# A nanobody against a Roadblock/LAMTOR2 domain

The target was a Roadblock/LAMTOR2 domain-containing protein from the nematode *Bursaphelenchus*, possibly just one domain of it. The site comprised helical residues from S6 to L13 and from L96 to L107, with neighbouring loops.

Target sequence: MRIVESLENVIKLIPEIQSILIVDRDGVPVAGAGEEGRNRPQLTAAYATALEQANRLNIGEQESWVFQYEASQLVVLHSSPFAIFIMATPNANTGLLRQLRERLQPLLKECQLTIAEAQGTA

Starting nanobody: QVQLQESGGGLVQAGGSLRLSCAASGSISGFSLTGWYRQAPGKQRELLASIYDIGYKNYADSVKDRFTISRDNAKNTVYLQINSLKPEDTAVYYCNSKQLDPGFPLYDYWGQGTQVTVSS

Here is the predicted structure of the unmutated complex.
């Protein structure tokens, strides 16, 4: 499975998506597609801090965050040890984007296997 | 493998209505988007309406007041209701289905088309 090609196919199915970025628990990019899909240093730098603050709410594990802006929508899907960052047009259907958390699980498994193989543990 | 069969086209007087059907055989479980397109002679194929497997719909601005897309999961069929037809709506109407399988290949299926002719 070509991880980047798979993400490109998701964008072809949901054209309101501008980019998808998969990061590890430290916010380090693993894979991306779309407009500047892998080069989002401000977003990844803020992620660990935002997650820590959200955890202080003590209302359970987060599944997703939705940030609705006037010109864009950012959906963050949490699936330990990864997170998926989806930047989309503001009119994109949020429910459709949130379904990607479940549907992308096989891709996240491939990401995990690829990382383990590169580290010599596979 | 998915095969798409359009039906419901024909000759109709201006102001009339038709319901186009897109029946799919051999459905594959997965994330999907089904759309209706049309192409008039000498023009580019244009998207009219689309519907995702979860029921979320999109319409082109030019037709959103007259056309309605819907799905019947039991019949594995997507419909396009086309009302208040004008001679300008004369075209071949095509069904398309994009399907993202669990391994993430994207399959793109087209029907053969159905002719809609609107007389004045």
């Amino acid at each position: 499975m070509r991880i980047v090609e798979s993400l490109e196919n998701v964008i072809k199915l949901i054209p309101e998506i501008q980019s998808i970025l998969i990061v590890d628990r430290d916010g380090v990019p693993v894979a991306g597609a779309g407009e500047e899909g892998r080069n989002r240093p401000q977003l990844t730098a803020a992620y660990a801090t935002a997650l820590e603050q959200a955890n202080r709410l003590n209302i359970g594990e987060q599944e997703s965050w939705v940030f609705q802006y006037e010109a864009s929508q950012l959906v963050v899907l949490h699936s330990s040890p990864f997170a998926i960052f989806i930047m989309a047009t503001p009119n994109a259907n949020t429910g459709l984007l949130r379904q990607l958390r479940e549907r992308l699980q096989p891709l996240l498994k491939e990401c995990q296997l690829t990382i383990a193989e590169a580290q010599g543990t596979a | 493998q998915v095969q798409l069969q359009e039906s419901g086209g024909g000759l109709v007087q201006a102001g009339g209505s038709l319901r186009l059907s897109c029946a799919a055989s051999g459905s594959i479980s997965g994330f999907s988007l089904t759309g209706w397109y049309r192409q008039a002679p000498g023009k580019q194929r244009e998207l009219l309406a689309s519907i995702y497997d979860i029921g979320y719909k999109n319409y082109a601005d030019s037709v959103k007041d007259r056309f309605t897309i819907s799905r019947d999961n039991a019949k594995n069929t997507v419909y396009l209701q086309i009302n208040s037809l004008k001679p300008e709506d004369t075209a071949v109407y095509y069904c398309n289905s994009k399907q993202l399988d669990p391994g993430f290949p994207l399959y793109d299926y087209w029907g053969q088309g159905t002719q809609v002719t609107v007389s004045s």

Numbering runs sequentially along each chain, without an antibody scheme. All structures and changes in binding were computed, not measured. Each mutant was compared with its parent, the best design up to that point.

## The binder's loops around target N9 and L13

With Y56→V and F104→T, the mutant was predicted to outperform the starting design. In CDR2, valine kept tyrosine's contact with target N93. In CDR3, F104 had lain against target M1, S6, L104, P106 and L107 and made a backbone hydrogen bond to N9. Threonine only grazed N9, although binder G103 gained a backbone hydrogen bond to S6. These contacts did not readily explain the improvement. Both edits were carried forward.

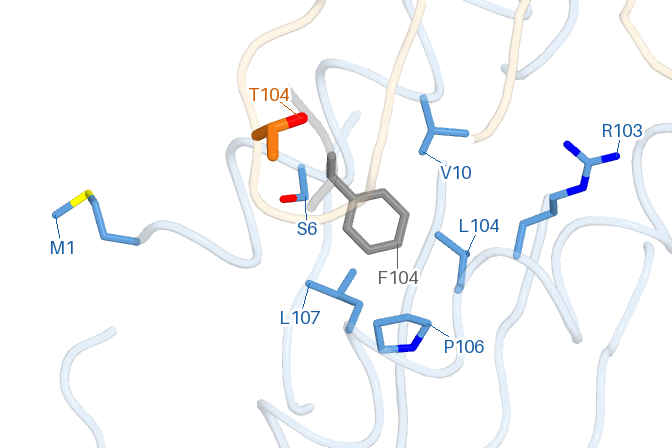
F104→T near target M1, S6, L104 and L107, with the old side chain gray, the new one orange and target residues blue. Each close-up shows one of several predicted models, with close polar atoms joined by dashes; some don't hold up in repeat predictions, and the text doesn't count them.

With F31→N and L33→F in CDR1, the binder was expected to bind far more loosely. F31 had nestled among target L13, I14, L96, L100 and R103, while L33 only brushed L13. The mutant could not be placed reliably. Polar asparagine probably suited this greasy patch poorly, though bulk at 33 may also have interfered.

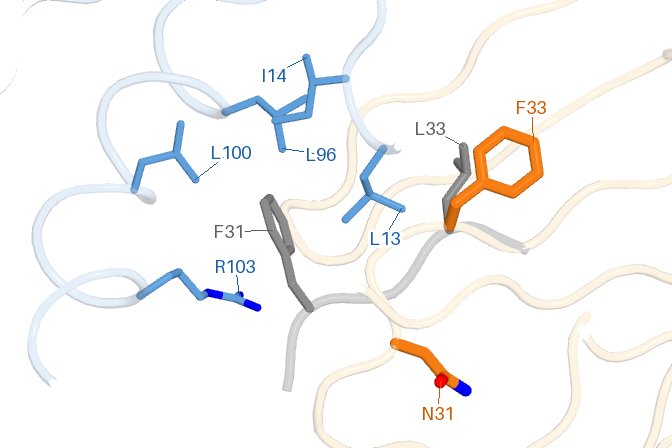
F31→N and L33→F, laid onto the parent's pose, near target L13, I14, L96, L100 and R103.

Y52→H with L106→I bound far worse than the parent, according to the prediction. Binder Y52 had hydrogen-bonded to the backbone of target L13 and rested against I14 and L96, while binder L106 met N9 and K12. No dependable pose emerged. The shorter histidine may have been unable to replace tyrosine, but neither edit was tested alone.

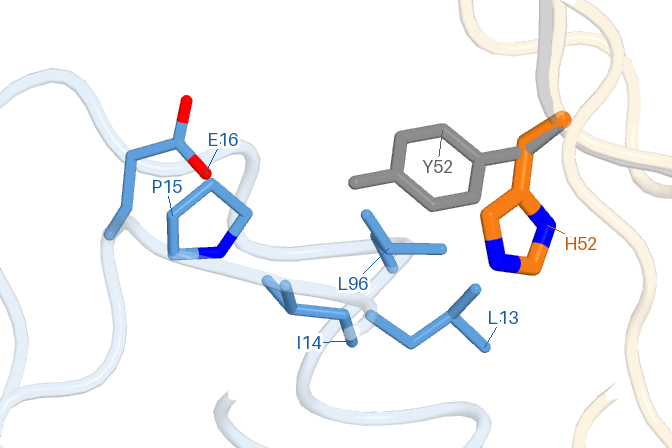
Y52→H, laid onto the parent's pose, near target L13, I14 and L96.

After I28→L and L33→V, modelled binding held roughly steady. Position 28 made no lasting contact with either side chain. V33 settled against target L13 as binder L100 lost touch with it, perhaps an even trade.

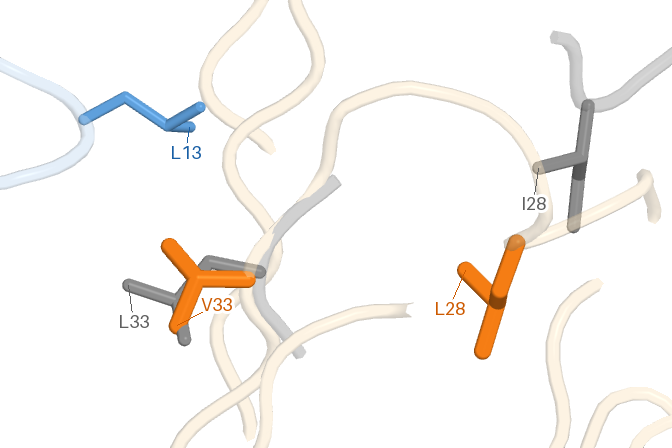
L33→V and I28→L, shown with target L13.

F31→W with L100→W left predicted binding about unchanged. W31 kept phenylalanine's partners except target L96. Binder W100 retained leucine's contacts with N9, V10 and L13 and reached S6 and L104 too. Binder L106 picked up L13, but G103 lost its hydrogen bond. The large rings seemed to fit, with no net benefit.

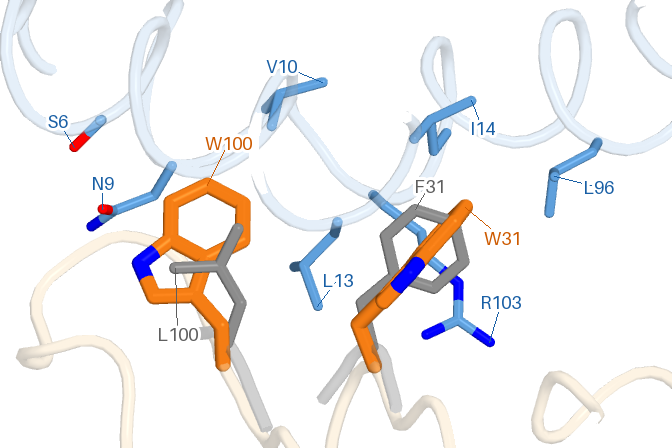
F31→W and L100→W near target S6, N9, V10, L13 and I14.

## CDR1 and CDR2 near target I14 and L96

For F31→S with Y52→F, the computed verdict was far worse, and the mutant's position on the target was uncertain. Serine removed the ring that had covered the target's leucines, and phenylalanine lacked the hydroxyl suited to bonding with the L13 backbone. Either loss could have been responsible.

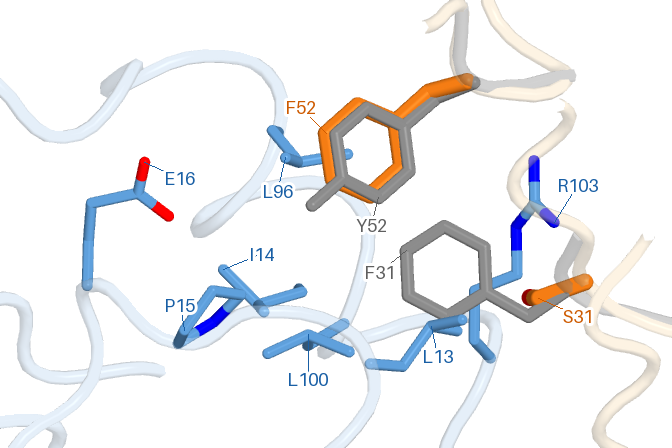
Y52→F and F31→S, laid onto the parent's pose, near target L13, I14, L96 and L100.

The F31→W and I54→D mutant was predicted to fall far short of the parent. W31 kept all of phenylalanine's partners. Binder I54 had leaned on target L96 and Q99, whereas aspartate hydrogen-bonded to Q99 and let go of L96. Since W31 had been tolerated in another pairing, aspartate was the likelier cause: one hydrogen bond may not repay placing a charge beside a hydrophobic surface.

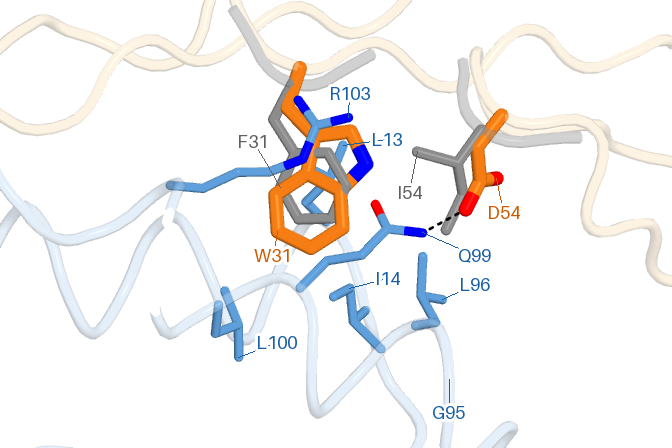
F31→W and I54→D near target L13, L96, Q99 and R103.

## CDR3 and the rim of the site

With T104→F and L106→F, the binder was expected to hold the target more tightly. The restored F104 again met target M1, S6, L104 and L107 and regained its backbone hydrogen bond to N9, while G103 lost its bond to S6. Binder F106 added L13 to leucine's partners, N9 and K12. Broader nonpolar coverage plausibly helped, although the earlier gain with T104 suggested that this depended on context. Both edits entered the parent.

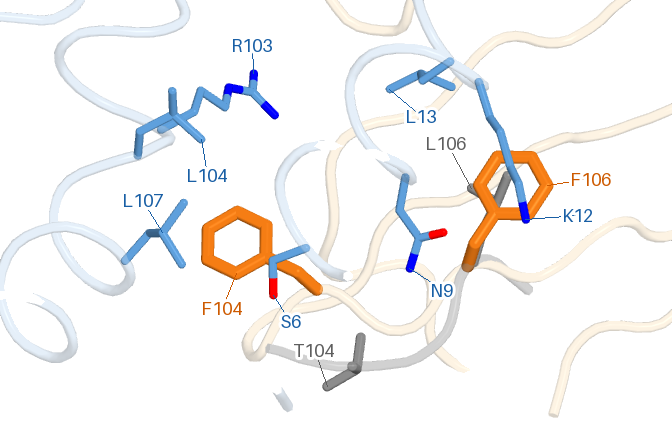
T104→F and L106→F near target S6, N9, K12, L13, L104 and L107.

V56→Y with K98→R bound much like the parent in the model. Position 56 touched target N93 either way. Lysine had skimmed L13, arginine skimmed K12 as well, and binder Y52 lost its contact with I14. Both edited positions appeared peripheral, and the parent was retained.

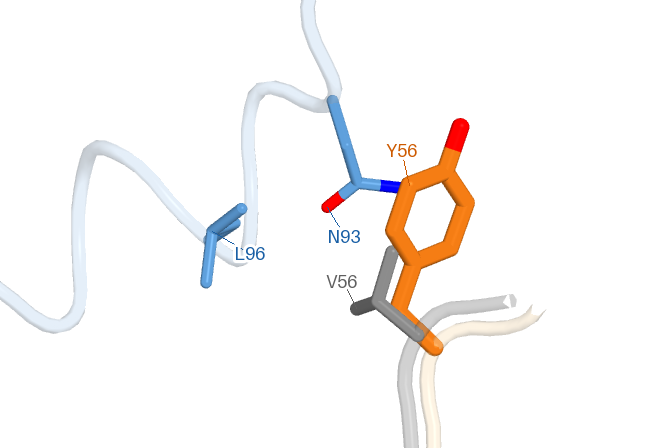
V56→Y near target N93 and L96.

After P105→G and D108→E, predicted binding rose. Position 105 still only grazed target N9, and neither acid at 108 made a steady contact. Binder F104 gained V10, while F106 lost L13. Glycine's flexibility may have let the loop seat F104 better, but the pairing left the cause unresolved. This mutant became the parent.

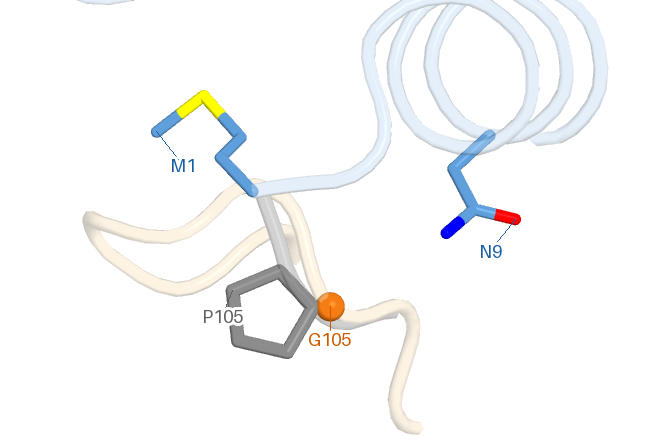
P105→G near target M1 and N9.

## The surface between target V10 and R103

F31→K with K98→V sharply diminished computed binding and yielded no trustworthy pose. K98 had hardly touched target L13, whereas F31 had sat against L13, I14, L100 and R103. A positive charge among these hydrophobic residues, and next to an arginine, was the more plausible problem.

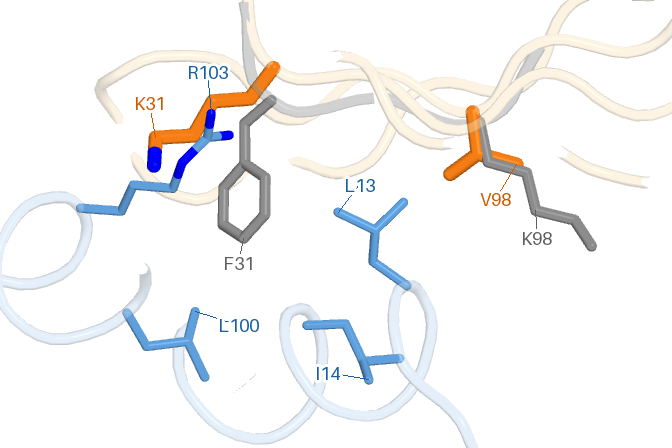
F31→K and K98→V, laid onto the parent's pose, near target L13, I14, L100 and R103.

For D53→G with F104→M, the prediction was weaker binding. Glycine abolished binder D53's salt bridge to target R103. Methionine kept M1, S6, L104 and the N9 hydrogen bond but lost V10 and L107. The backbone hydrogen bond to R103 passed from binder G30 to binder L100, while F31 gained L96 and F106 gained L13. These gains apparently could not offset the missing charge pair and reduced packing.

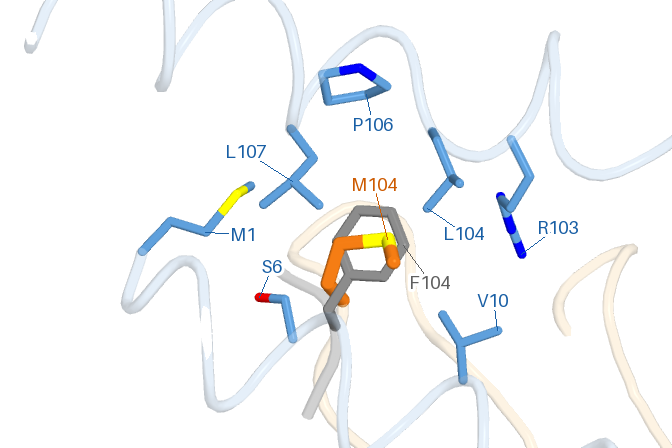
F104→M near target M1, S6, V10, L104 and L107.

The parent was predicted to far outperform the L33→I and L100→A mutant. I33 made firmer contact with target L13, but alanine kept only N9, giving up V10 and L13. Binder F104 lost S6, V10 and its hydrogen bond to N9, even as F31 gained L96 and G103 bonded to S6. This suggested that binder L100 both covered the helix and helped position CDR3.

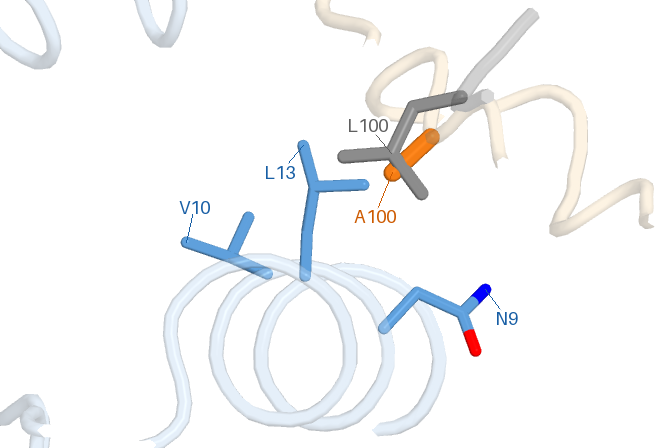
L100→A near target N9, V10 and L13.

With F31→V and F104→S, the binder was modelled as binding far more loosely. Valine retained target L13 and R103 but no longer reached I14 or L100. Serine kept none of F104's contacts. Binder Y52 also stopped packing against L13, though F106 gained it. Shrinking both rings probably left too much hydrophobic surface uncovered.

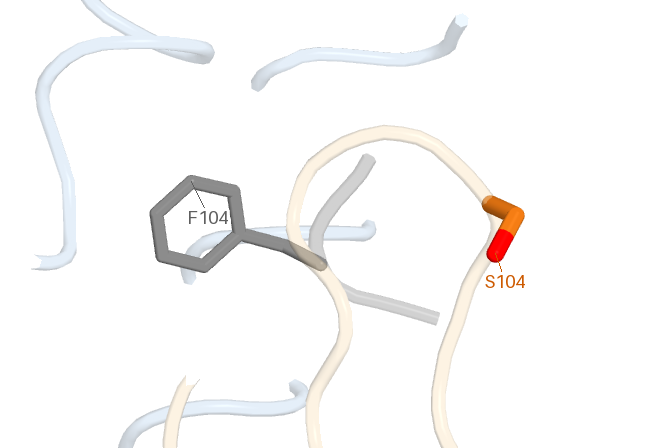
F104→S, with the parent laid onto the mutant's pose and no target residue close enough to be drawn.

F31→Y with L100→F bound far worse than the parent, by prediction. Y31 kept phenylalanine's partners and added target L96. Binder F100 gained S6 but lost L13, and F104 again lost S6, V10 and its N9 hydrogen bond. Since tryptophan at 100 had been tolerated in an earlier parent, size alone was an unlikely explanation. A displaced CDR3 or a buried Y31 hydroxyl may have been the cost.

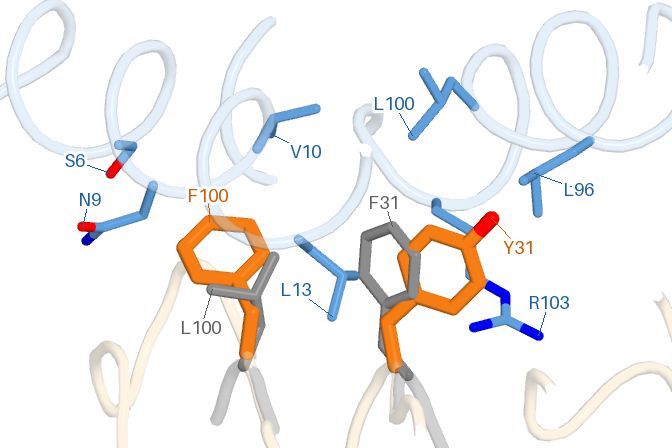
F31→Y and L100→F near target S6, N9, V10, L13 and L96.

After G30→D and Y52→N, computed binding dropped steeply. Binder G30's backbone hydrogen bond to target R103 gave way to a glancing contact, despite aspartate's complementary charge. Asparagine lost tyrosine's hydrogen bond and its packing against L13 and I14, and only brushed L96. It was probably too short, though the loss at 30 could also have mattered.

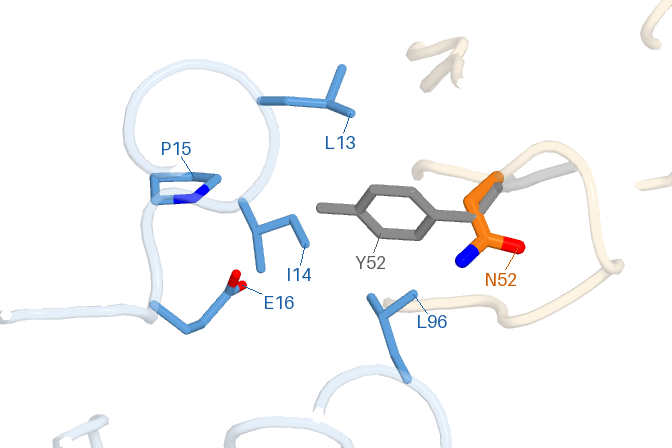
Y52→N near target L13, I14 and L96.

## What this target wants from a binder

The best design carried Y56→V, P105→G, L106→F and D108→E, with F104 restored. It had a confidently modelled interface and was predicted to bind far better than the starting nanobody.

Final sequence: QVQLQESGGGLVQAGGSLRLSCAASGSISGFSLTGWYRQAPGKQRELLASIYDIGVKNYADSVKDRFTISRDNAKNTVYLQINSLKPEDTAVYYCNSKQLDPGFGFYEYWGQGTQVTVSS

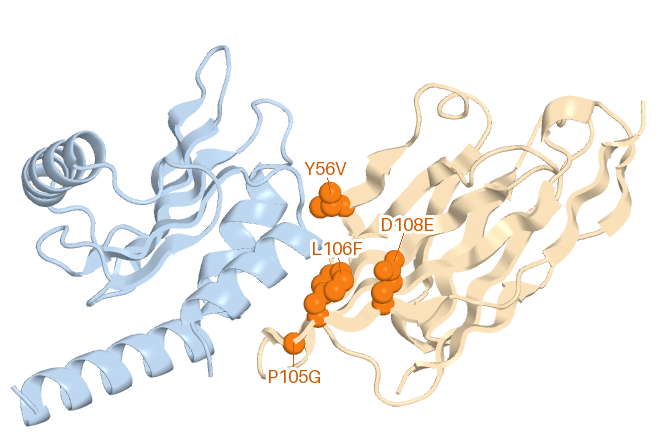
The final complex, with the target pale blue, the binder pale orange and side chains that differ from the start as orange spheres.

Because edits came in pairs, individual preferences remained inferences. The predictions favored a nonpolar aromatic at binder position 31, against target L13, I14 and L100, and tyrosine at 52, reaching the L13 backbone. They favored an acid at 53 facing R103, a hydrophobic residue at 54 over L96, and glycine at 30.

In CDR3, they favored leucine at 100 against V10 and L13, and phenylalanines at 104 and 106 flanking a glycine, although threonine at 104 had been acceptable in an earlier setting. Positions 28, 33, 56 and 98 appeared to tolerate some substitutions.

The predictions argued against small, polar or charged residues at 31, replacing Y52, charge at 54, and changes at 100 that gave up L13 and unsettled F104.